Minibinder design against an AMP-binding enzyme

The site on this AMP-binding enzyme posed a mixed chemical problem. Bulky aromatic side chains lay among charged residues and glycines that offered only backbone, so a binder had to cover greasy surface without stranding polar groups that would otherwise bond to water. All structures and binding changes described here are a computer model's predictions, not observations.

Target sequence: MARRDESGYMWIVDRKKDIIITGGVNVYPREIEDVLTACPQVADAAVVGVPHPEWGETVAALVVPRDESDPPDAEQIKDFCRQRLADYKVPRLIKFASAIPRNPTGKVLKEDVKKFF

Starting binder, 85 residues: SLEELRDKYIDEGIEKFENLAKENGFKNLNFSEEDKKLIRELFKKYKDPDEIVKEALKNGIVDNEFMAKRLVEIIYKELLKRLEQ

Co-folded model of the target and the binder:
Amino acid sequence: MARRDESGYMWIVDRKKDIIITGGVNVYPREIEDVLTACPQVADAAVVGVPHPEWGETVAALVVPRDESDPPDAEQIKDFCRQRLADYKVPRLIKFASAIPRNPTGKVLKEDVKKFF
Amino acid sequence: SLEELRDKYIDEGIEKFENLAKENGFKNLNFSEEDKKLIRELFKKYKDPDEIVKEALKNGIVDNEFMAKRLVEIIYKELLKRLEQ
């Protein structure tokens, strides 16, 4: 997938296979990941779609707290997202981990992230 | 009457759909009384759920086909459950 910045330059943000479809609406993980990593209490994050019986998929986030001894709770993260995202884009499922699964080049392994849900 | 009871169960299905949608962040799916009246009339007029889905979309009751199918499915399941008793 490609997006255009205000100068008209194009760059790739999300893979087509990683786009989440919830209730017939496309949700782009990179948009939500950018919001999550702007949260002061979040060191890293990955966003995936997980199966949902009513809506096909729902939005799930795996979050690495910046301080493992004082992590935020899921509602604090959801509140931060609600201020910056339309409501259906806010993760319904949030889980915490010490690291996001990545390959040696640093790419997030989304199928491994899904296994947390 | 059977018609009044059927309308009651359709309304219950609508409310179930609204609650599920709100939980997932689709807060703009609050149906007006005019929308509910139209939904009841569609279920009275058509036996085929696909025709109800088509008309719900045409009349702007829901924004996309997925939502229309889900709405119709929830209402139909409620009707089937209640009226078979």

The binder faced two stretches of the target, T22 to V25 and H52 to T58, with Y88 and R92 alongside. It met them with helix 1, helix 4 and nearby loops. Each mutant was compared with the baseline, meaning the best design up to that point. Mutations always refer to the binder.

The K16F/D63Q mutant changed a helix 1 lysine and a loop aspartate, neither in steady contact with the target. Its predicted binding was judged equivalent to the baseline's. F16 found no partner and Q63 only grazed target V25, which probably left the interface much as it had been. Neither mutation was kept.

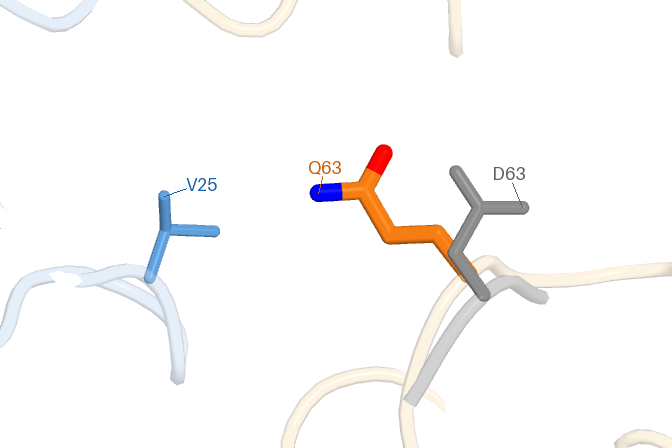
D63Q beside target V25, with the old side chain in gray, the new one in orange and target residues in blue. Here and below, any dashes link polar atoms that lie close in one sampled model; the text counts only contacts that most of the models share.

F66I/R70L altered helix 4, where F66 lay against target G23, G24 and W55. Binder R70 packed against target E54 and W55, and held E54 by a salt bridge and a hydrogen bond to its backbone. Given these mutations, the binder was expected to bind far worse, and they were dropped. The model could not place the mutant reliably. Isoleucine may have covered the glycines less well than a flat ring, and leucine could not supply the hydrogen bond, but the two effects were not separable.

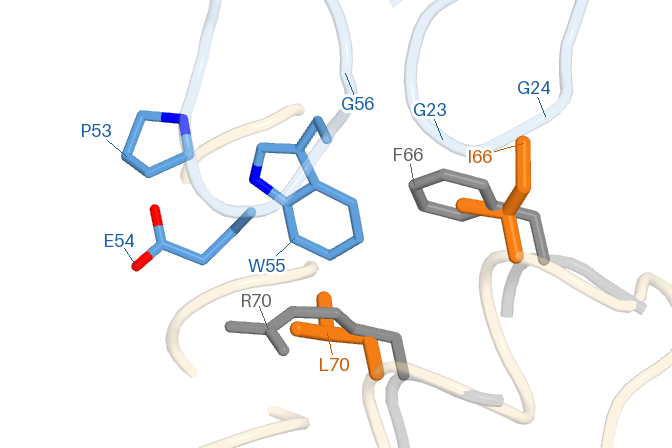
F66I/R70L with target G23, G24 and P53 through G56.

In L20I/E84F, the helix 1 leucine had touched target E54 and made a backbone hydrogen bond to W55, while E84 in helix 4 had no steady contact. The mutant was predicted to gain affinity and became the baseline. I20 packed against both target E54 and W55, though without the hydrogen bond, and F84 stayed off the interface. Binder F26 now reached target V25 and binder F66 reached G56, while binder N24 lost its bond to T22 and binder M67 its contact with G23. A slightly reseated, snugger fit was a plausible cause, although neither mutation was tested alone.

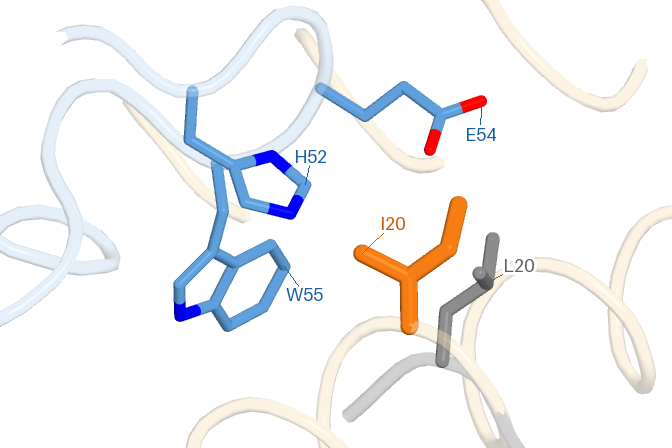
L20I with target H52, E54 and W55.

M67Q replaced a helix 4 methionine that now rested only on target W55. The mutation appeared favorable to predicted binding and was carried forward. Q67 still packed against the tryptophan and added a hydrogen bond to the backbone of target G23. Glutamine has roughly methionine's reach but ends in an amide, which probably suited a spot where exposed backbone lay next to an aromatic ring.

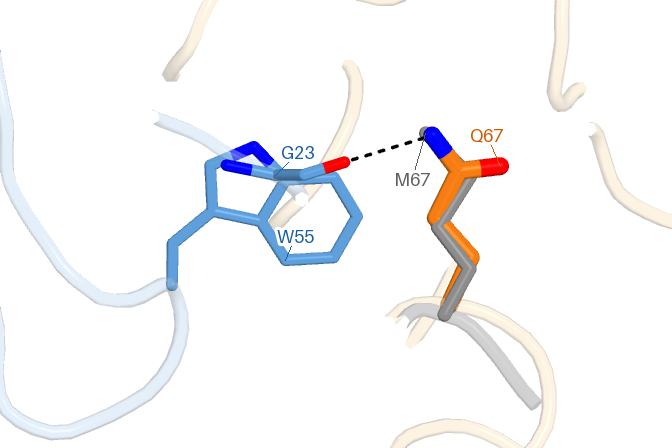
M67Q with target G23 and W55.

I20V/A21S changed neighbors in helix 1, where I20 contacted target E54 and W55 and A21 sat against W55. The mutant's computed binding was rated far worse, and the baseline stood. No dependable bound arrangement emerged. Valine removed a carbon and serine put a hydroxyl beside the ring, so either could have weakened the nonpolar cover over the tryptophan.

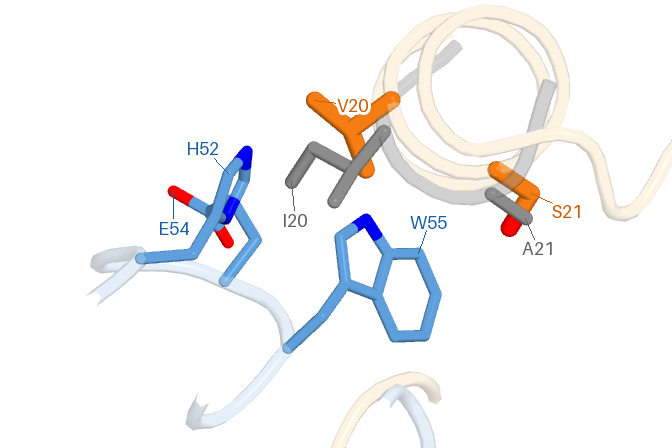
I20V/A21S with target H52, E54 and W55.

I20Q/G25P changed the same isoleucine along with a loop glycine whose backbone was hydrogen-bonded to that of target Y88. With this pair the binder was expected to bind far more weakly, and both were discarded. Its position on the target was uncertain. Proline lacks a backbone NH and cannot adopt many of glycine's conformations, so it may have distorted the loop, though the polar glutamine could also have contributed.

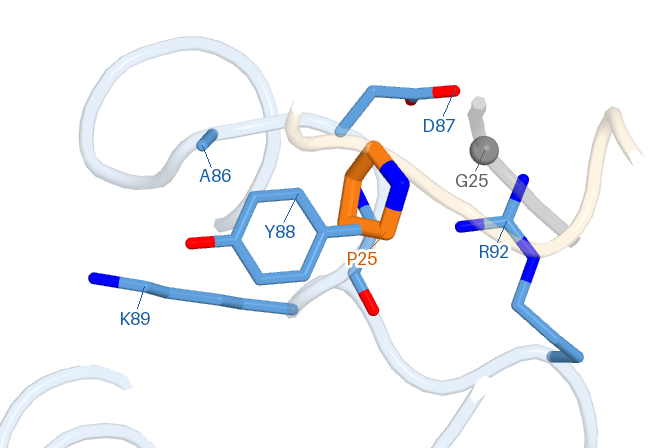
G25P, laid onto the earlier design's pose, with target A86 through K89 and R92.

A21H/F26L replaced the alanine against target W55 and a loop phenylalanine that spanned target T22, G23, V25, W55 and Y88. The mutant was predicted to lose a great deal of affinity and was set aside. H21 merely brushed target G23, and L26 kept G23, V25 and Y88 but no longer reached T22 or W55. Binder F17 and I20 also stopped packing on W55, although I20 gained a backbone hydrogen bond to it, and binder N24 switched its bond from target T58 to T22. The loss of so much packing around the tryptophan was the likely cost.

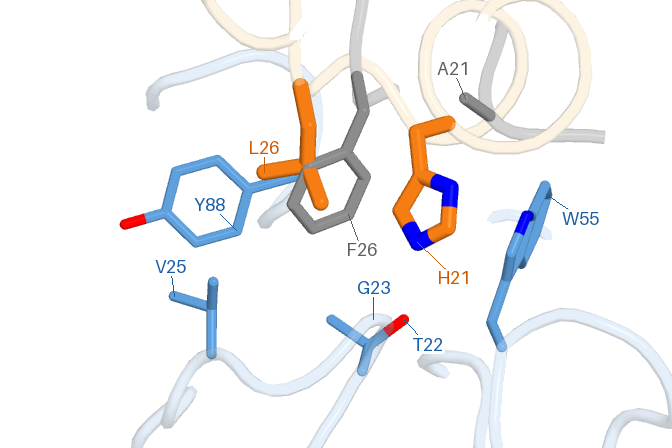
A21H/F26L with target T22, G23, V25, W55 and Y88.

F26Y/Q67H changed that same phenylalanine and the glutamine that bonded to target G23 and touched W55. In the model the pair proved strongly unfavorable to binding, and it was not kept. There was no trustworthy complex to inspect. Tyrosine's hydroxyl may have lacked room or a partner, or the shorter, stiffer histidine may have missed the target backbone.

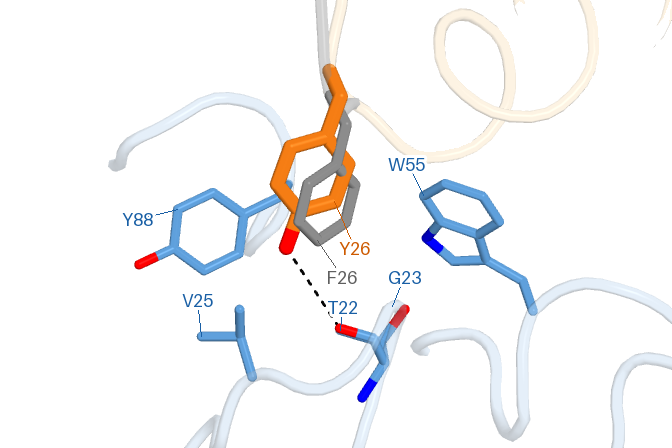
F26Y with target T22, G23, V25, W55 and Y88.

Q67P changed only that helix 4 glutamine, with its contacts to target G23 and W55. Predicted binding was judged far worse, leaving the baseline unchanged. The model found no convincing placement. Proline could not reproduce the side-chain hydrogen bond, but methionine had managed without it, so the larger problem was probably disturbance of the helix that also carried binder F66 and R70.

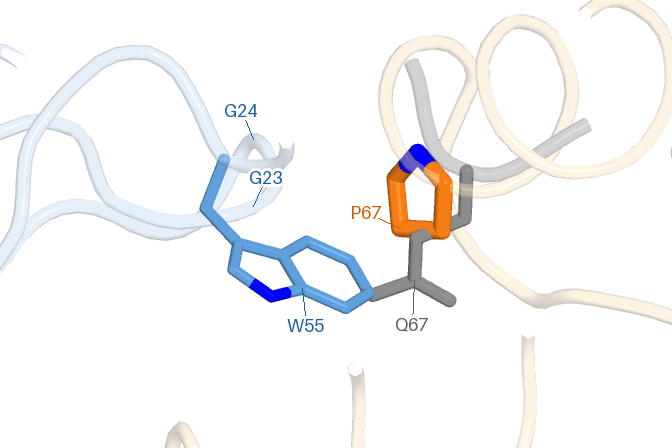
Q67P with target G23, G24 and W55.

F26L was then made alone, replacing the ring that lay across target T22, G23, V25, W55 and Y88. With leucine there, the binder was expected to bind far worse, and F26 was retained. The mutant could not be positioned with confidence. This substitution was therefore enough for a large predicted loss without A21H. Hydrophobicity alone seemed insufficient, presumably because leucine lacked the breadth and flat face of the ring.

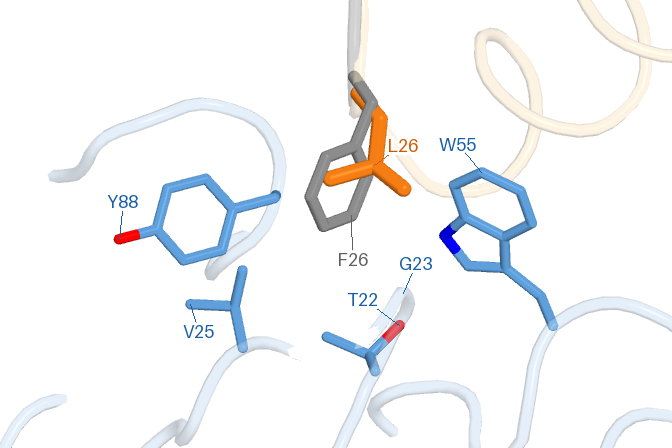
F26L, laid onto the earlier design's pose, with target T22, G23, V25, W55 and Y88.

In N24Q/R82K, the helix 1 asparagine had packed against target W55 and hydrogen-bonded to T58, while R82 in helix 4 made no lasting contact. The mutant was predicted to gain affinity, and both mutations entered the baseline. Q24 kept the earlier contacts and added a hydrogen bond to target H52, whereas K82 remained away from the target. The extra methylene probably let the amide bridge the histidine and threonine, although the contribution of R82K was not isolated.

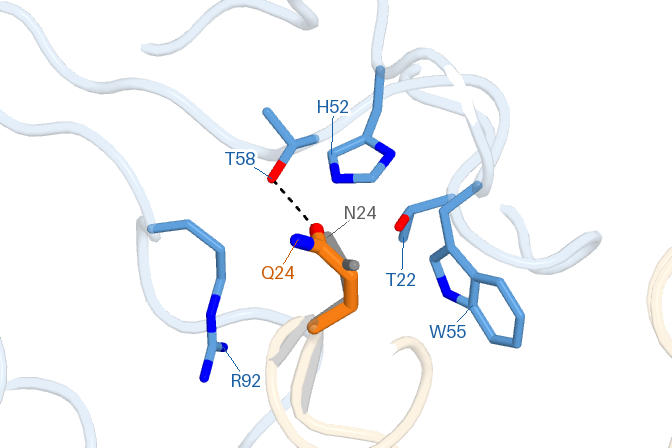
N24Q with target T22, H52, W55, T58 and R92.

F17V/I20V shortened two helix 1 residues that touched target W55, with I20 also touching E54. The combination came out as highly unfavorable to computed binding and was rejected. V20 preserved the isoleucine's contacts, but V17 no longer reached the target, and binder G25 lost its backbone bond to target Y88. The contacts pointed more toward the missing ring, yet I20V had appeared in another much weaker mutant and could not be cleared.

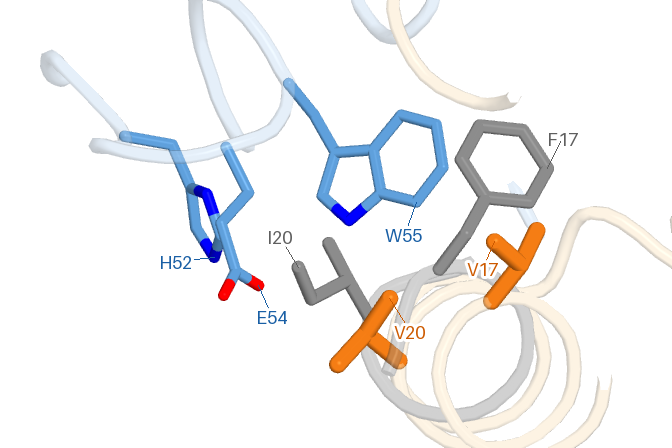
F17V/I20V with target H52, E54 and W55.

A21Q/E23D changed the alanine against target W55 and a helix 1 glutamate whose backbone bonded to target R92. The mutant's predicted binding was assessed as far worse, so neither mutation stayed. Its bound geometry was unreliable. Aspartate could in principle make the same backbone bond, which made crowding by glutamine at position 21 a reasonable suspicion, though aspartate also favors helices less than glutamate does.

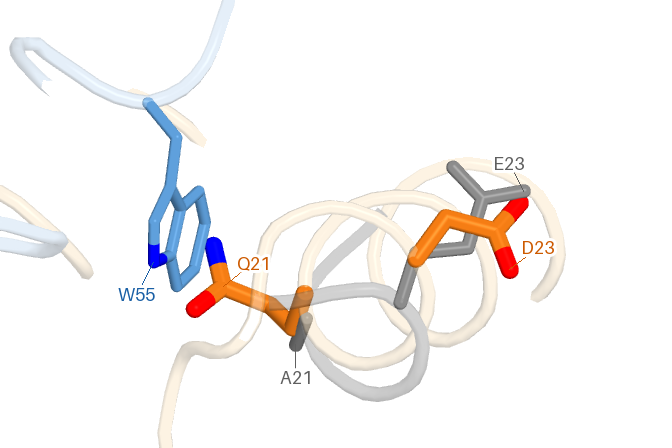
A21Q/E23D, laid onto the earlier design's pose, with target W55.

I20F/N64T replaced the isoleucine against target E54 and W55 and a loop asparagine that by then packed on target G24 and bonded to the backbones of G23 and G24. So altered, the binder was expected to bind much less well, and the baseline remained. F20 touched the same residues as before. T64 kept the packing and the bond to G23 but lost the bond to G24, and binder F26 slipped off target G23. The shorter threonine may have served the glycine pair less well, or the bulkier F20 may have shifted the binder.

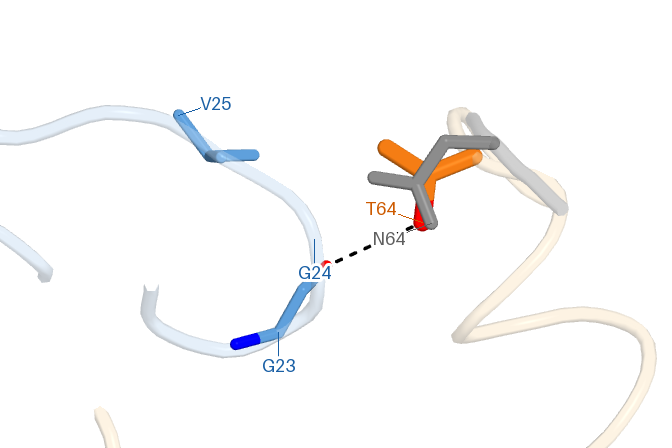
N64T with target G23, G24 and V25.

In Q24R/L29I, the glutamine had bridged target H52 and T58, and both it and the loop leucine had packed against target W55. The mutant was predicted to lose much of its affinity and was not adopted. I29 still touched the tryptophan, and R24 kept the glutamine's contacts while adding packing against H52. However, it brought a positive charge close to target R92. Repulsion was a plausible explanation, although a cost from L29I could not be excluded.

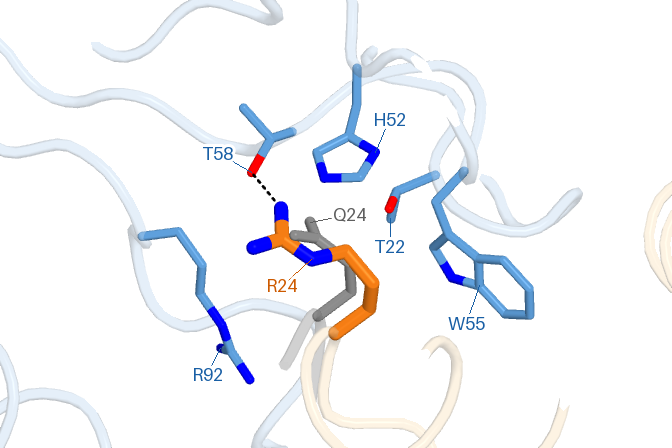
Q24R with target T22, H52, W55, T58 and R92.

R70Q changed the helix 4 arginine, which in this baseline packed against target E54 and W55 and bonded to the E54 backbone, without the starting design's salt bridge. The mutation seemed inconsequential for predicted binding, and R70 stayed. Q70 kept the hydrogen bond and the packing on E54 but lost touch with W55. This suggested that the position needed neither a positive charge nor its own contact with the tryptophan.

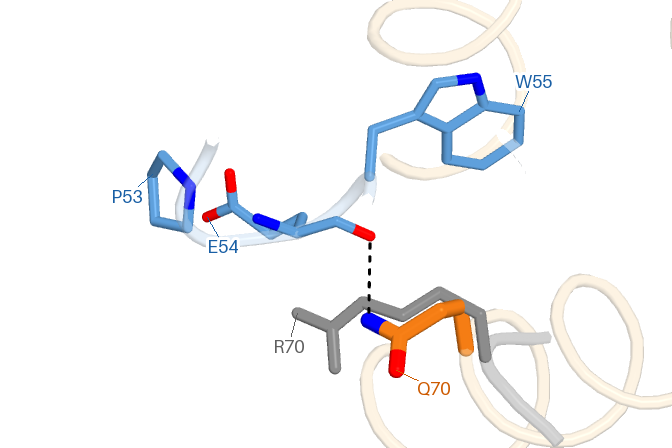
R70Q with target P53, E54 and W55.

K47D reversed the charge of a loop residue with no steady target contact. Computed binding was judged about the same, and the mutation was not carried forward. D47 made no steady contact either, and was presumably too distant for its charge to matter.

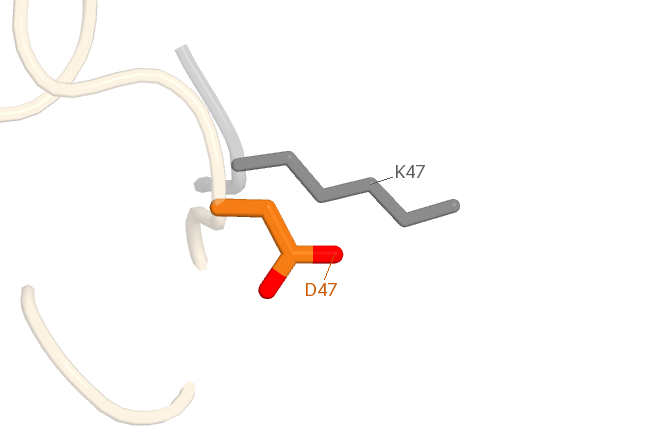
K47D, with no target residue close enough to be drawn.

The best design overall carried L20I/N24Q/M67Q/R82K/E84F. It was predicted to bind far better than the starting binder, with a confidently modelled interface.

Final sequence: SLEELRDKYIDEGIEKFENIAKEQGFKNLNFSEEDKKLIRELFKKYKDPDEIVKEALKNGIVDNEFQAKRLVEIIYKELLKKLFQ

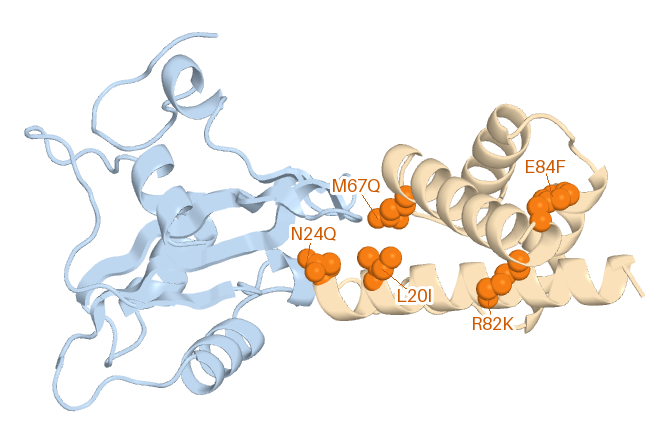
The whole final complex, with the target in pale blue, the binder in pale orange and side chains that differ from the start as orange spheres.

The predictions favored a close, largely nonpolar enclosure of target W55, built from binder F17, I20, A21, F26, L29 and F66. Phenylalanine at 26 had the most direct support. A ring at 17 and 66, isoleucine at 20 and a small alanine at 21 were also preferred, though those positions were only changed in pairs. Around this core the model favored neutral amides of the right reach: binder Q24 for target H52 and T58, binder N64 for the backbone of target G23 and G24, and binder Q67 for that of G23. At binder position 70, arginine and glutamine served about equally in bonding to the backbone of target E54. The binder's own backbone held target R92 through E23 and target Y88 through G25.

The predictions argued against shrinking the aromatic residues, enlarging A21, placing proline at 25 or 67, and bringing a positive charge near target R92 from position 24. The changes tried at binder positions 16, 47 and 63, away from the main contacts, offered no predicted benefit.